Q: The target is an acyl carrier protein from Bacillota: MMSRKEIMDKIQDIFRNNFDDDTLIITESTSAQDIEDWDSFEQMRLIVAMEHEFKIKLDIRAVAALKDVGDMSRLIEKKLSIAQ

The starting binder is a nanobody, with both chains numbered sequentially: QVQLQESGGGLVQAGGSLRLSCAASGTIEDLTIMGWYRQAPGKQREWVAGIITTGYTGYADFVKGRFTISRDNAKNTVFLQMNSLKPEDTAVYYCNRNDVWDKGRDGPWGKGTQVTVSS

The two are predicted to dock like this:
């Protein structure tokens, strides 16, 4: 079972790859206001990258409600606990 | 490889509507973002809208609710419904895919479909 720390570490890698910045540091409070290039296009890319990495599917309403990386990690954690 | 063909452009008066179609040959992978882009003369190509297989959609800020992207998975087709068109929307419109897992590499660009909005 993947820990919350492991989830956050993978999210960190996803953000670094998506924004092409190996120095980017992500915390649970990180939001679109903290990353200049995080617009609707990049949001879609992040969603697809998370679905690929974690082998999950994120529903439209849950994605629309995400405010920060903490919300993302909790959603991923929930989806992983349901997927068998 | 997936090949994409745009259609549905034309000449329309301001305030009018057009529906663009993007027909894909071959199989579009579930983890691909299908998107519409546009390029006006002398300007850089810009993203307009995107859709993923789960139905999540995104739009550029300038769309402001005027356009709707949708897809028909059975026909490997993506649509862009454009309403309340303005002269500023005049451009060649392209569809393309974005493979996020491959560093966001876009597929090959087609010839696009011309949209011209007259006042």
């Amino acid at each position: 079972m993947m820990s919350r720390k492991e989830i956050m570490d993978k999210i960190q890698d996803i953000f670094r790859n998506n924004f092409d910045d190996d120095t980017l540091i992500i915390t649970e409070s990180t939001s679109a206001q903290d990353i200049e290039d995080w617009d609707s296009f990049e949001q879609m890319r992040l969603i697809v990258a998370m679905e690929h990495e974690f082998k999950i599917k994120l529903d439209i309403r849950a994605v629309a409600a995400l405010k920060d990386v903490g919300d993302m990690s909790r959603l991923i954690e929930k989806k992983l606990s349901i997927a068998q | 490889q997936v090949q994409l063909q745009e259609s549905g452009g034309g000449l329309v008066q301001a305030g009018g509507s057009l529906r663009l179609s993007c027909a894909a040959s071959g199989t579009i992978e579930d983890l691909t973002i299908m998107g519409w882009y546009r390029q006006a003369p002398g300007k850089q190509r810009e993203w307009v809208a995107g859709i993923i297989t789960t139905g999540y959609t995104g739009y550029a800020d300038f769309v402001k609710g005027r356009f709707t992207i949708s897809r028909d998975n059975a026909k490997n087709t993506v649509f862009l419904q454009m309403n309340s068109l303005k002269p500023e929307d005049t451009a060649v419109y392209y569809c393309n895919r974005n493979d996020v897992w491959d560093k966001g590499r876009d597929g090959p660009w087609g010839k696009g479909t011309q949209v011209t909005v007259s006042s």

A: Every effect on binding described here, like every structure, is a computer prediction and has not been measured.

Q: I'm tempted to drop the binder variant with Ile51 to Thr and Gly58 to Leu. Would that mean missing a better binder?

A: No, drop it; predicted binding declines sharply. Both CDR2 residues only graze the target's Met44 in the parent sequence, yet the variant cannot be placed reliably. Lost bulk at 51 or added bulk at 58 may disturb the loop.

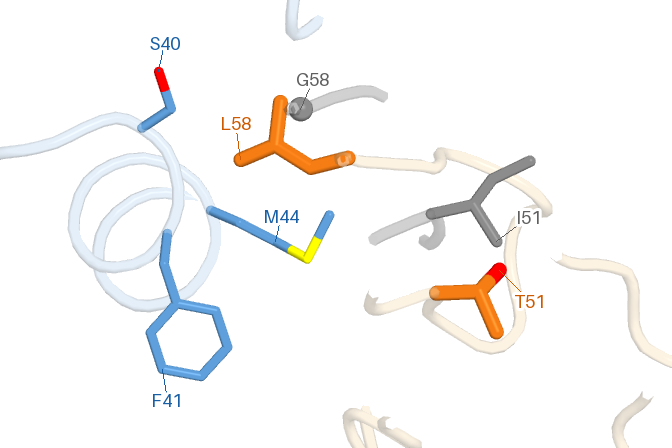
Gly58 to Leu and Ile51 to Thr near target Ser40, Phe41 and Met44, with old side chains gray, new ones orange and target residues blue. Each close-up shows one of several predicted models, with close polar atoms joined by dashes; only those that persist from model to model count as bonds in the text.

Q: Does the variant with Leu31 to Asp and Lys103 to Gly enhance binding?

A: No, predicted binding is essentially unaltered, so the parent sequence stays. In CDR1, Asp31 keeps leucine's contact with target His52 and adds a hydrogen bond. Gly103 gives up faint CDR3 contacts with target Asn17 and Arg45. Elsewhere, binder Thr54 gains target Lys57, while binder Tyr56 and Val100 lose target Ile60 and Ala49, respectively. Gains and losses may cancel.

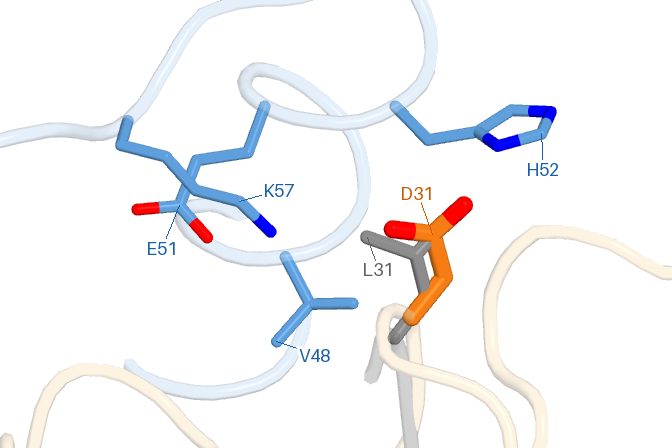
Leu31 to Asp beside target Val48, Glu51, His52 and Lys57.

Q: What do Gly50 to Val, Ile51 to Ala, Lys103 to Gln and Gly104 to Glu do to the strength of the complex?

A: They weaken it greatly in the prediction, leaving no dependable arrangement. Originally, binder positions 50 and 51 brush target Met44, and 103 and 104 brush target Arg45. Such light contacts don't explain the loss, though replacing two glycines could strain the backbone.

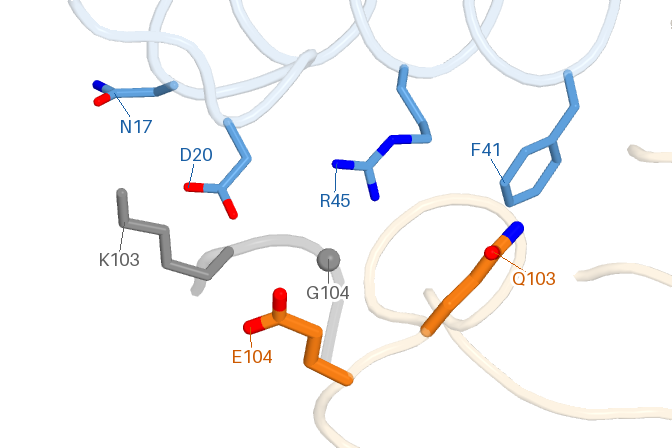
Lys103 to Gln and Gly104 to Glu, overlaid on the parent's pose, near target Asn17, Asp20, Phe41 and Arg45.

Q: Do Gly58 to Phe and Asn98 to Tyr give the target a stronger partner than the parent sequence?

A: No, a weaker one is predicted. Binder Asn98 hydrogen-bonds to target Arg45 in the parent, and Gly58 skims target Met44. With two rings added, the binding position becomes uncertain, and either could be responsible.

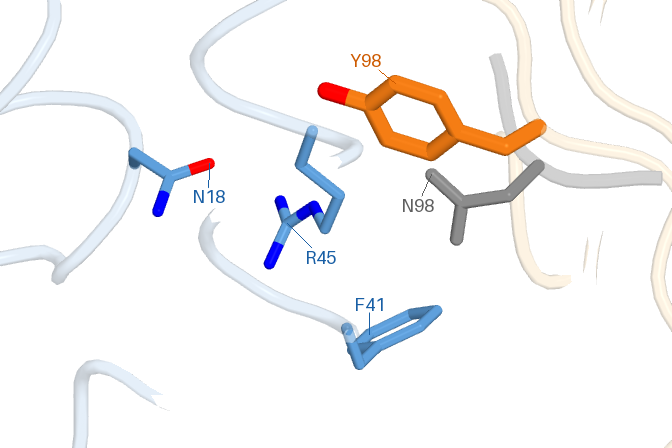
Asn98 to Tyr near target Asn18, Phe41 and Arg45.

Q: Would dropping the variant with Ile33 to Glu and Tyr56 to Ile mean missing a better binder?

A: No, expected binding falls steeply, with no trustworthy docking. Binder Ile33 lies against target Met44, Arg45 and Val48, while Tyr56 covers target Met44, Ile47, Ile60 and Val63. This surface is mostly hydrophobic, so burying a charge and removing a broad ring could both be costly.

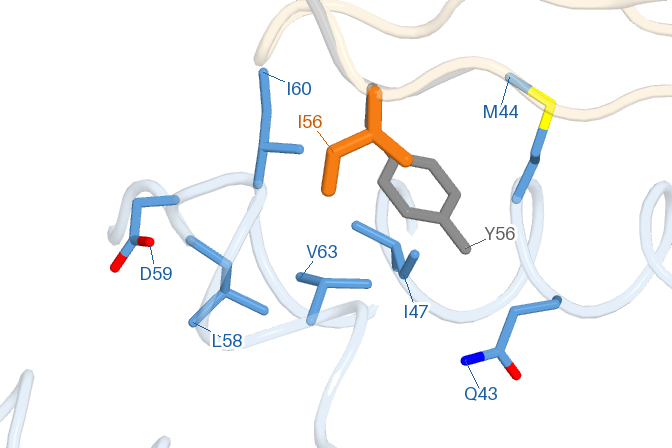
Tyr56 to Ile, overlaid on the parent's pose, among target Met44, Ile47, Ile60 and Val63.

Q: Does combining Ile52 to Phe with Gly58 to Ser enhance binding?

A: No, it greatly reduces predicted binding, and the complex is poorly defined. Binder Ile52 nestles among target Met44, Ile47 and Val48, where a rigid ring may fit badly despite being hydrophobic. The serine, also beside target Met44, could contribute.

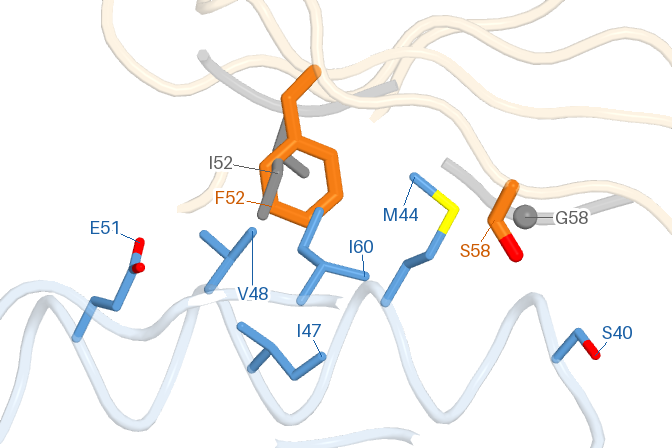
Ile52 to Phe and Gly58 to Ser near target Ser40, Met44, Ile47 and Val48.

Q: What do Ile51 to Leu and Thr54 to Val do to the complex?

A: They weaken it severely in the model, which finds no convincing fit. Binder Ile51 only grazes target Met44, and Thr54 sits loosely by target Glu51, Lys57 and Ile60. Valine removes a hydroxyl near two charges. Still, all three variants replacing Ile51 have failed, hinting that it supports the loop's shape.

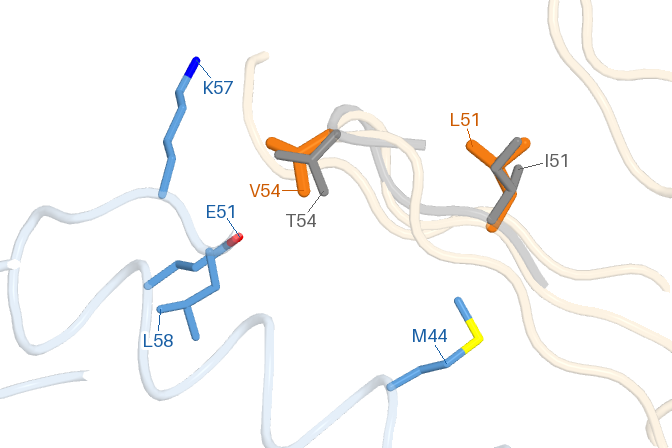
Thr54 to Val and Ile51 to Leu, overlaid on the parent's pose, near target Met44, Glu51 and Lys57.

Q: Do Leu31 to Asp and Trp101 to Val give the target a stronger partner?

A: Yes, a far stronger one is predicted, and this becomes the parent sequence. Asp31 again hydrogen-bonds to target His52, which the smaller Val101 still touches from CDR3. Binder Asp30 gains a salt bridge to target Lys57, and Tyr59 a backbone hydrogen bond to target Ser40, although Ile33 loses target Val48. Asp31 brought no net gain alongside Gly103, so removing the bulky tryptophan may help the binder settle, but neither substitution is tested alone.

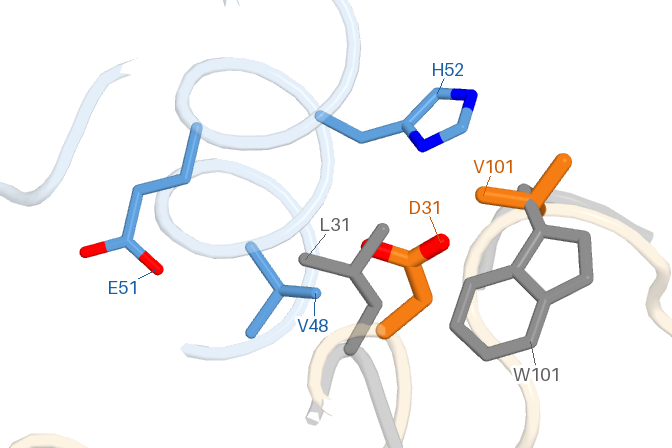
Leu31 to Asp and Trp101 to Val beside target Val48, Glu51 and His52.

Q: I'm tempted to drop Asp30 to Tyr with Gly50 to Met. Would I miss a better binder?

A: No, computed binding declines sharply and the placement becomes unreliable. Tyrosine cannot reproduce binder Asp30's salt bridge to target Lys57. Methionine also puts a long side chain where Gly50 had none, close to target Met44, and may crowd it.

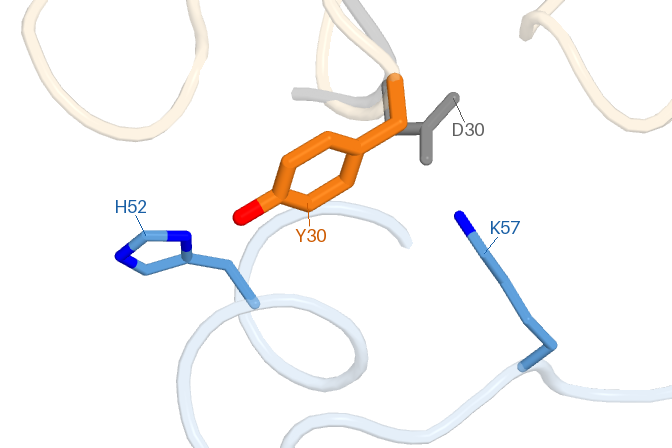
Asp30 to Tyr, overlaid on the parent's pose, near target His52 and Lys57.

Q: Does the variant with Thr53 to Ile, Gly58 to Ser, Tyr59 to Arg and Val101 to Met enhance binding?

A: No, it reduces predicted binding. Ile53 remains marginal to target Lys57, and Arg59 keeps the backbone bond to target Ser40. Ser58 now rests against target Met44, Met101 reaches target Ala49 as well as His52, and binder Val100 gains a backbone bond to target Arg45. These added contacts don't explain the decline.

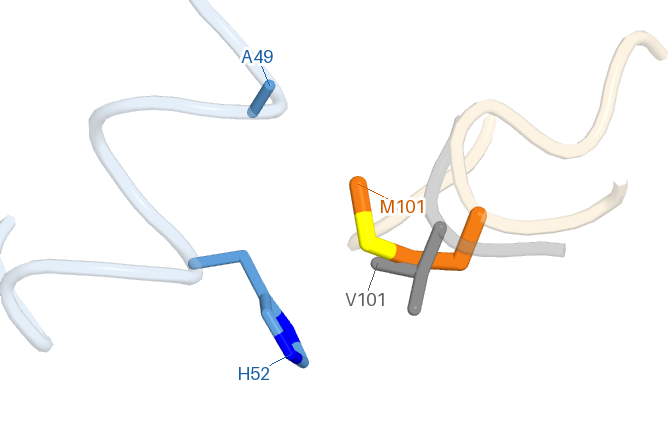
Val101 to Met beside target Ala49 and His52.

Q: What do Ile52 to Leu and Gly55 to Pro do to the strength of the complex?

A: They are predicted to weaken it. Leu52 keeps isoleucine's contact with target Val48 and adds Met44, while position 55 still only skims target Ile60. The cost may lie within CDR2, since proline forbids many backbone shapes open to glycine.

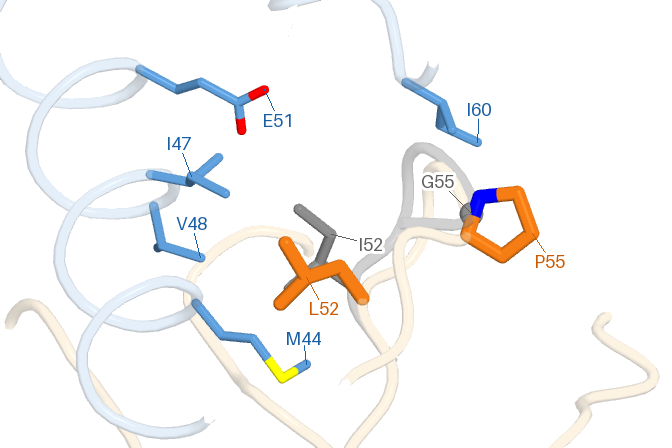
Ile52 to Leu and Gly55 to Pro near target Met44, Val48 and Ile60.

Q: Do Glu29 to Ser and Thr53 to Ser give the target a stronger partner?

A: Yes, a stronger one in the prediction, and both substitutions enter the parent sequence. Binder position 29 has no lasting target contact before or after, and 53 stays at the fringe of target Lys57. The contacts don't account for the gain.

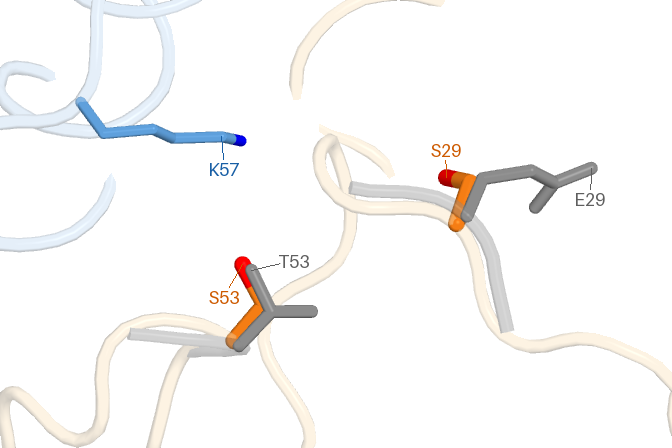
Thr53 to Ser and Glu29 to Ser, shown with target Lys57.

Q: Would dropping Gly50 to Tyr, Thr54 to Met, Thr57 to Trp and Gly58 to Ile mean missing a better binder?

A: No, predicted binding drops heavily, without a credible docked position. Binder Thr54 leans on target Lys57 in the parent, and the other three lightly touch target Met44. All four replacements are larger, so crowding is plausible.

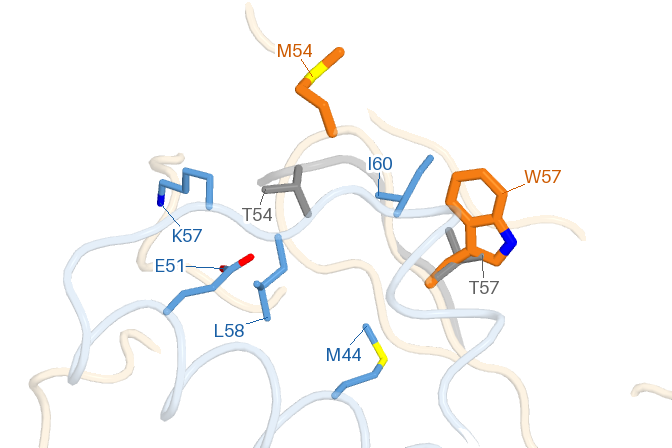
Thr54 to Met and Thr57 to Trp, overlaid on the parent's pose, near target Met44, Glu51 and Lys57.

Q: Does the variant with Asp30 to Asn, Ile33 to Met, Tyr56 to Phe and Tyr59 to Ile enhance binding?

A: No, it greatly reduces modelled binding. Neutral Asn30 loses the salt bridge to target Lys57, and Ile59 loses the backbone bond to target Ser40. Met33 trades target Arg45 for Phe41, which binder Asn98 stops touching, and binder Lys103 comes near the like-charged target Arg45. Phe56 keeps its hydrophobic neighbours and adds target Ile47, so the polar changes look the likelier cause.

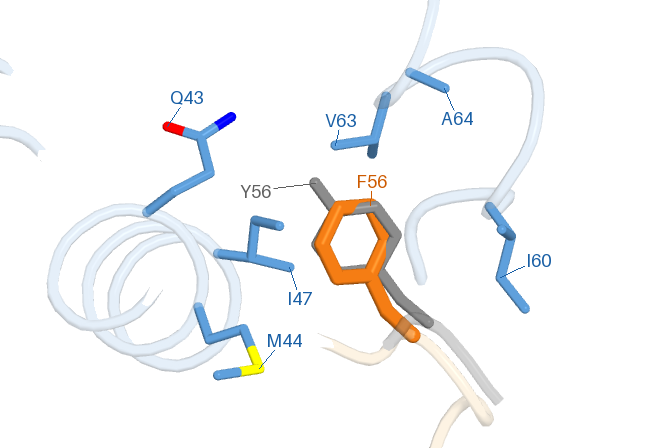
Tyr56 to Phe among target Met44, Ile47, Ile60 and Val63.

Q: What do Asp30 to Ile and Gly58 to Leu do to the complex?

A: They weaken it greatly in the prediction, and no clear binding mode remains. Isoleucine removes the charge that pairs with target Lys57, while leucine adds bulk beside target Met44. Both positions have changed in earlier losing variants, so either could be at fault.

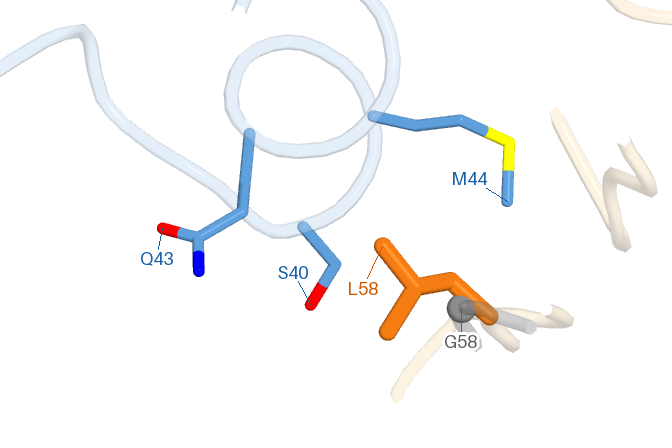
Gly58 to Leu near target Ser40, Gln43 and Met44.

Q: Do Asn98 to Tyr, Asp102 to Arg, Gly104 to Arg and Asp106 to Glu give the target a stronger partner?

A: Yes, a stronger one is predicted, and all four join the parent sequence. Tyr98 keeps asparagine's contact with target Phe41 and hydrogen bond to Arg45, and now also lies against that arginine, as aromatic rings often do. Binder Ile33 gains target Phe41, and Ile52 gains target Met44 and Ile47. The other three positions make no persistent target contact before or after, but could shape CDR3. Tyr98's earlier setback may therefore reflect its companion Phe58 or the different parent.

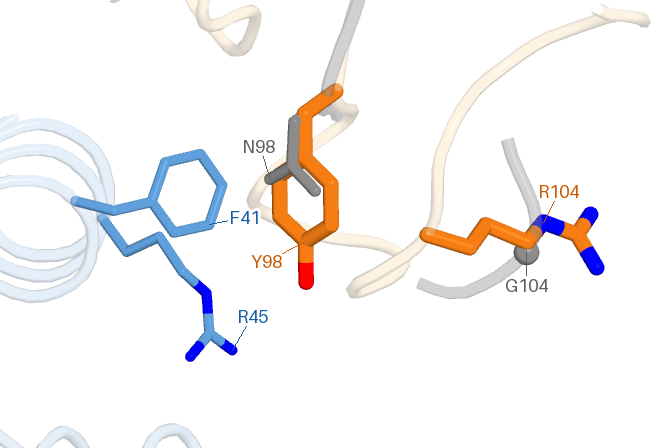
Asn98 to Tyr and Gly104 to Arg, shown with target Phe41 and Arg45.

Q: I'm tempted to drop Tyr56 to His with Gly58 to Asp. Would that mean missing a better binder?

A: No, expected binding declines sharply. His56 hydrogen-bonds to the backbone of target Leu58 but loses tyrosine's contacts with target Gln43 and Met44. Asp58 presses on target Met44 and bonds to Ser40, while binder Tyr59 loses its own bond to that serine. Binder Thr54 also bonds to target Glu51. The new hydrogen bonds apparently cannot repay less hydrophobic cover and a charge beside methionine.

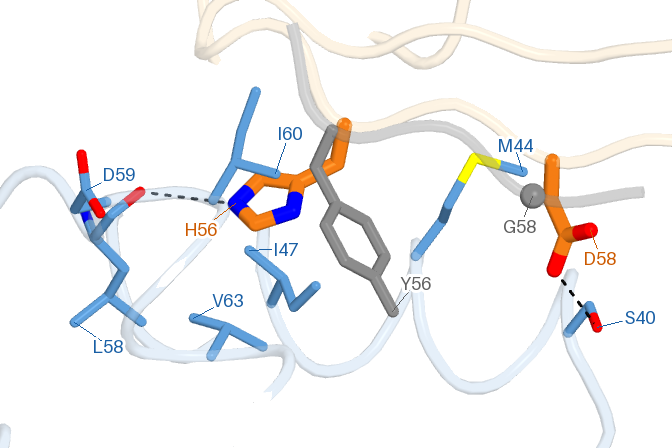
Tyr56 to His and Gly58 to Asp near target Ser40, Met44, Ile47 and Leu58.

Q: Does the variant with Ile33 to Leu and Val100 to Met enhance binding?

A: No, it greatly reduces predicted binding. Leu33 keeps target Phe41 and Met44 but loses Arg45; Met100 keeps target Arg45 and Val48 but loses Ala49. Binder Asp31 also loses its hydrogen bond to target His52, and Ile52 its contact with target Met44. Both replacements are hydrophobic, so shape probably matters: isoleucine and valine branch close to the backbone and may fit this helix more snugly.

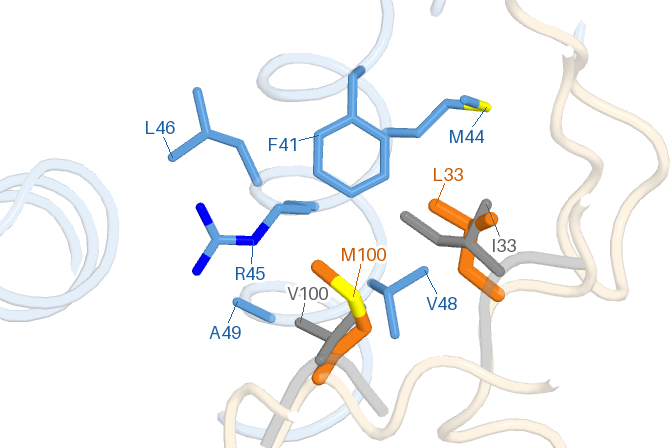
Val100 to Met and Ile33 to Leu near target Phe41, Met44, Arg45, Val48 and Ala49.

Q: Which design comes out best overall?

A: The one carrying Glu29 to Ser, Leu31 to Asp, Thr53 to Ser, Asn98 to Tyr, Trp101 to Val, Asp102 to Arg, Gly104 to Arg and Asp106 to Glu. It is predicted to bind far better than the start, with a confidently modelled interface.

Its sequence is: QVQLQESGGGLVQAGGSLRLSCAASGTISDDTIMGWYRQAPGKQREWVAGIISTGYTGYADFVKGRFTISRDNAKNTVFLQMNSLKPEDTAVYYCNRYDVVRKRREGPWGKGTQVTVSS

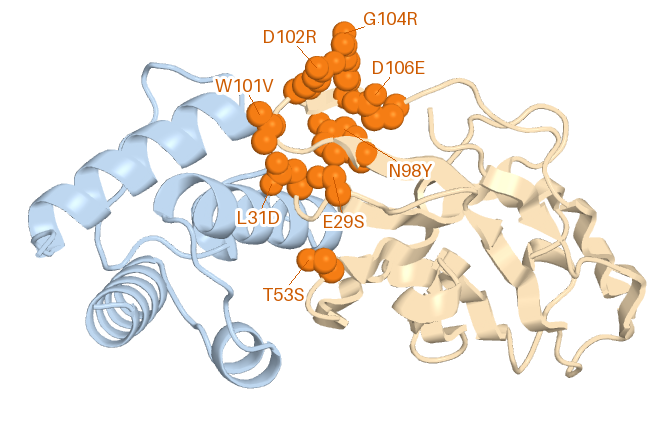
The final complex, with the target pale blue, the binder pale orange and side chains that differ from the start as orange spheres.

Q: What does this target want from a binder?

A: The predictions favor close hydrophobic cover of the target's helical surface from Phe41 to Ala49, plus Ile60 and Val63. The binder supplies this through branched Ile33, Ile52 and Val100 and aromatic Trp47 and Tyr56. Its Tyr98 both touches and hydrogen-bonds to target Arg45, and compact Val101 meets target His52.

Around that core, they favor matched polar partners: binder Asp30 for target Lys57, Asp31 for target His52, Tyr59 for a backbone bond to target Ser40, and Lys103 for hydrogen bonds to target Asn17 and a salt bridge to target Asp20.

They disfavor removing Asp30's charge, reshaping the core side chains, or replacing Gly50, Ile51 or Gly58, even though those three make little contact. Because substitutions always came in groups, these are patterns across variants, and no single residue's contribution is established.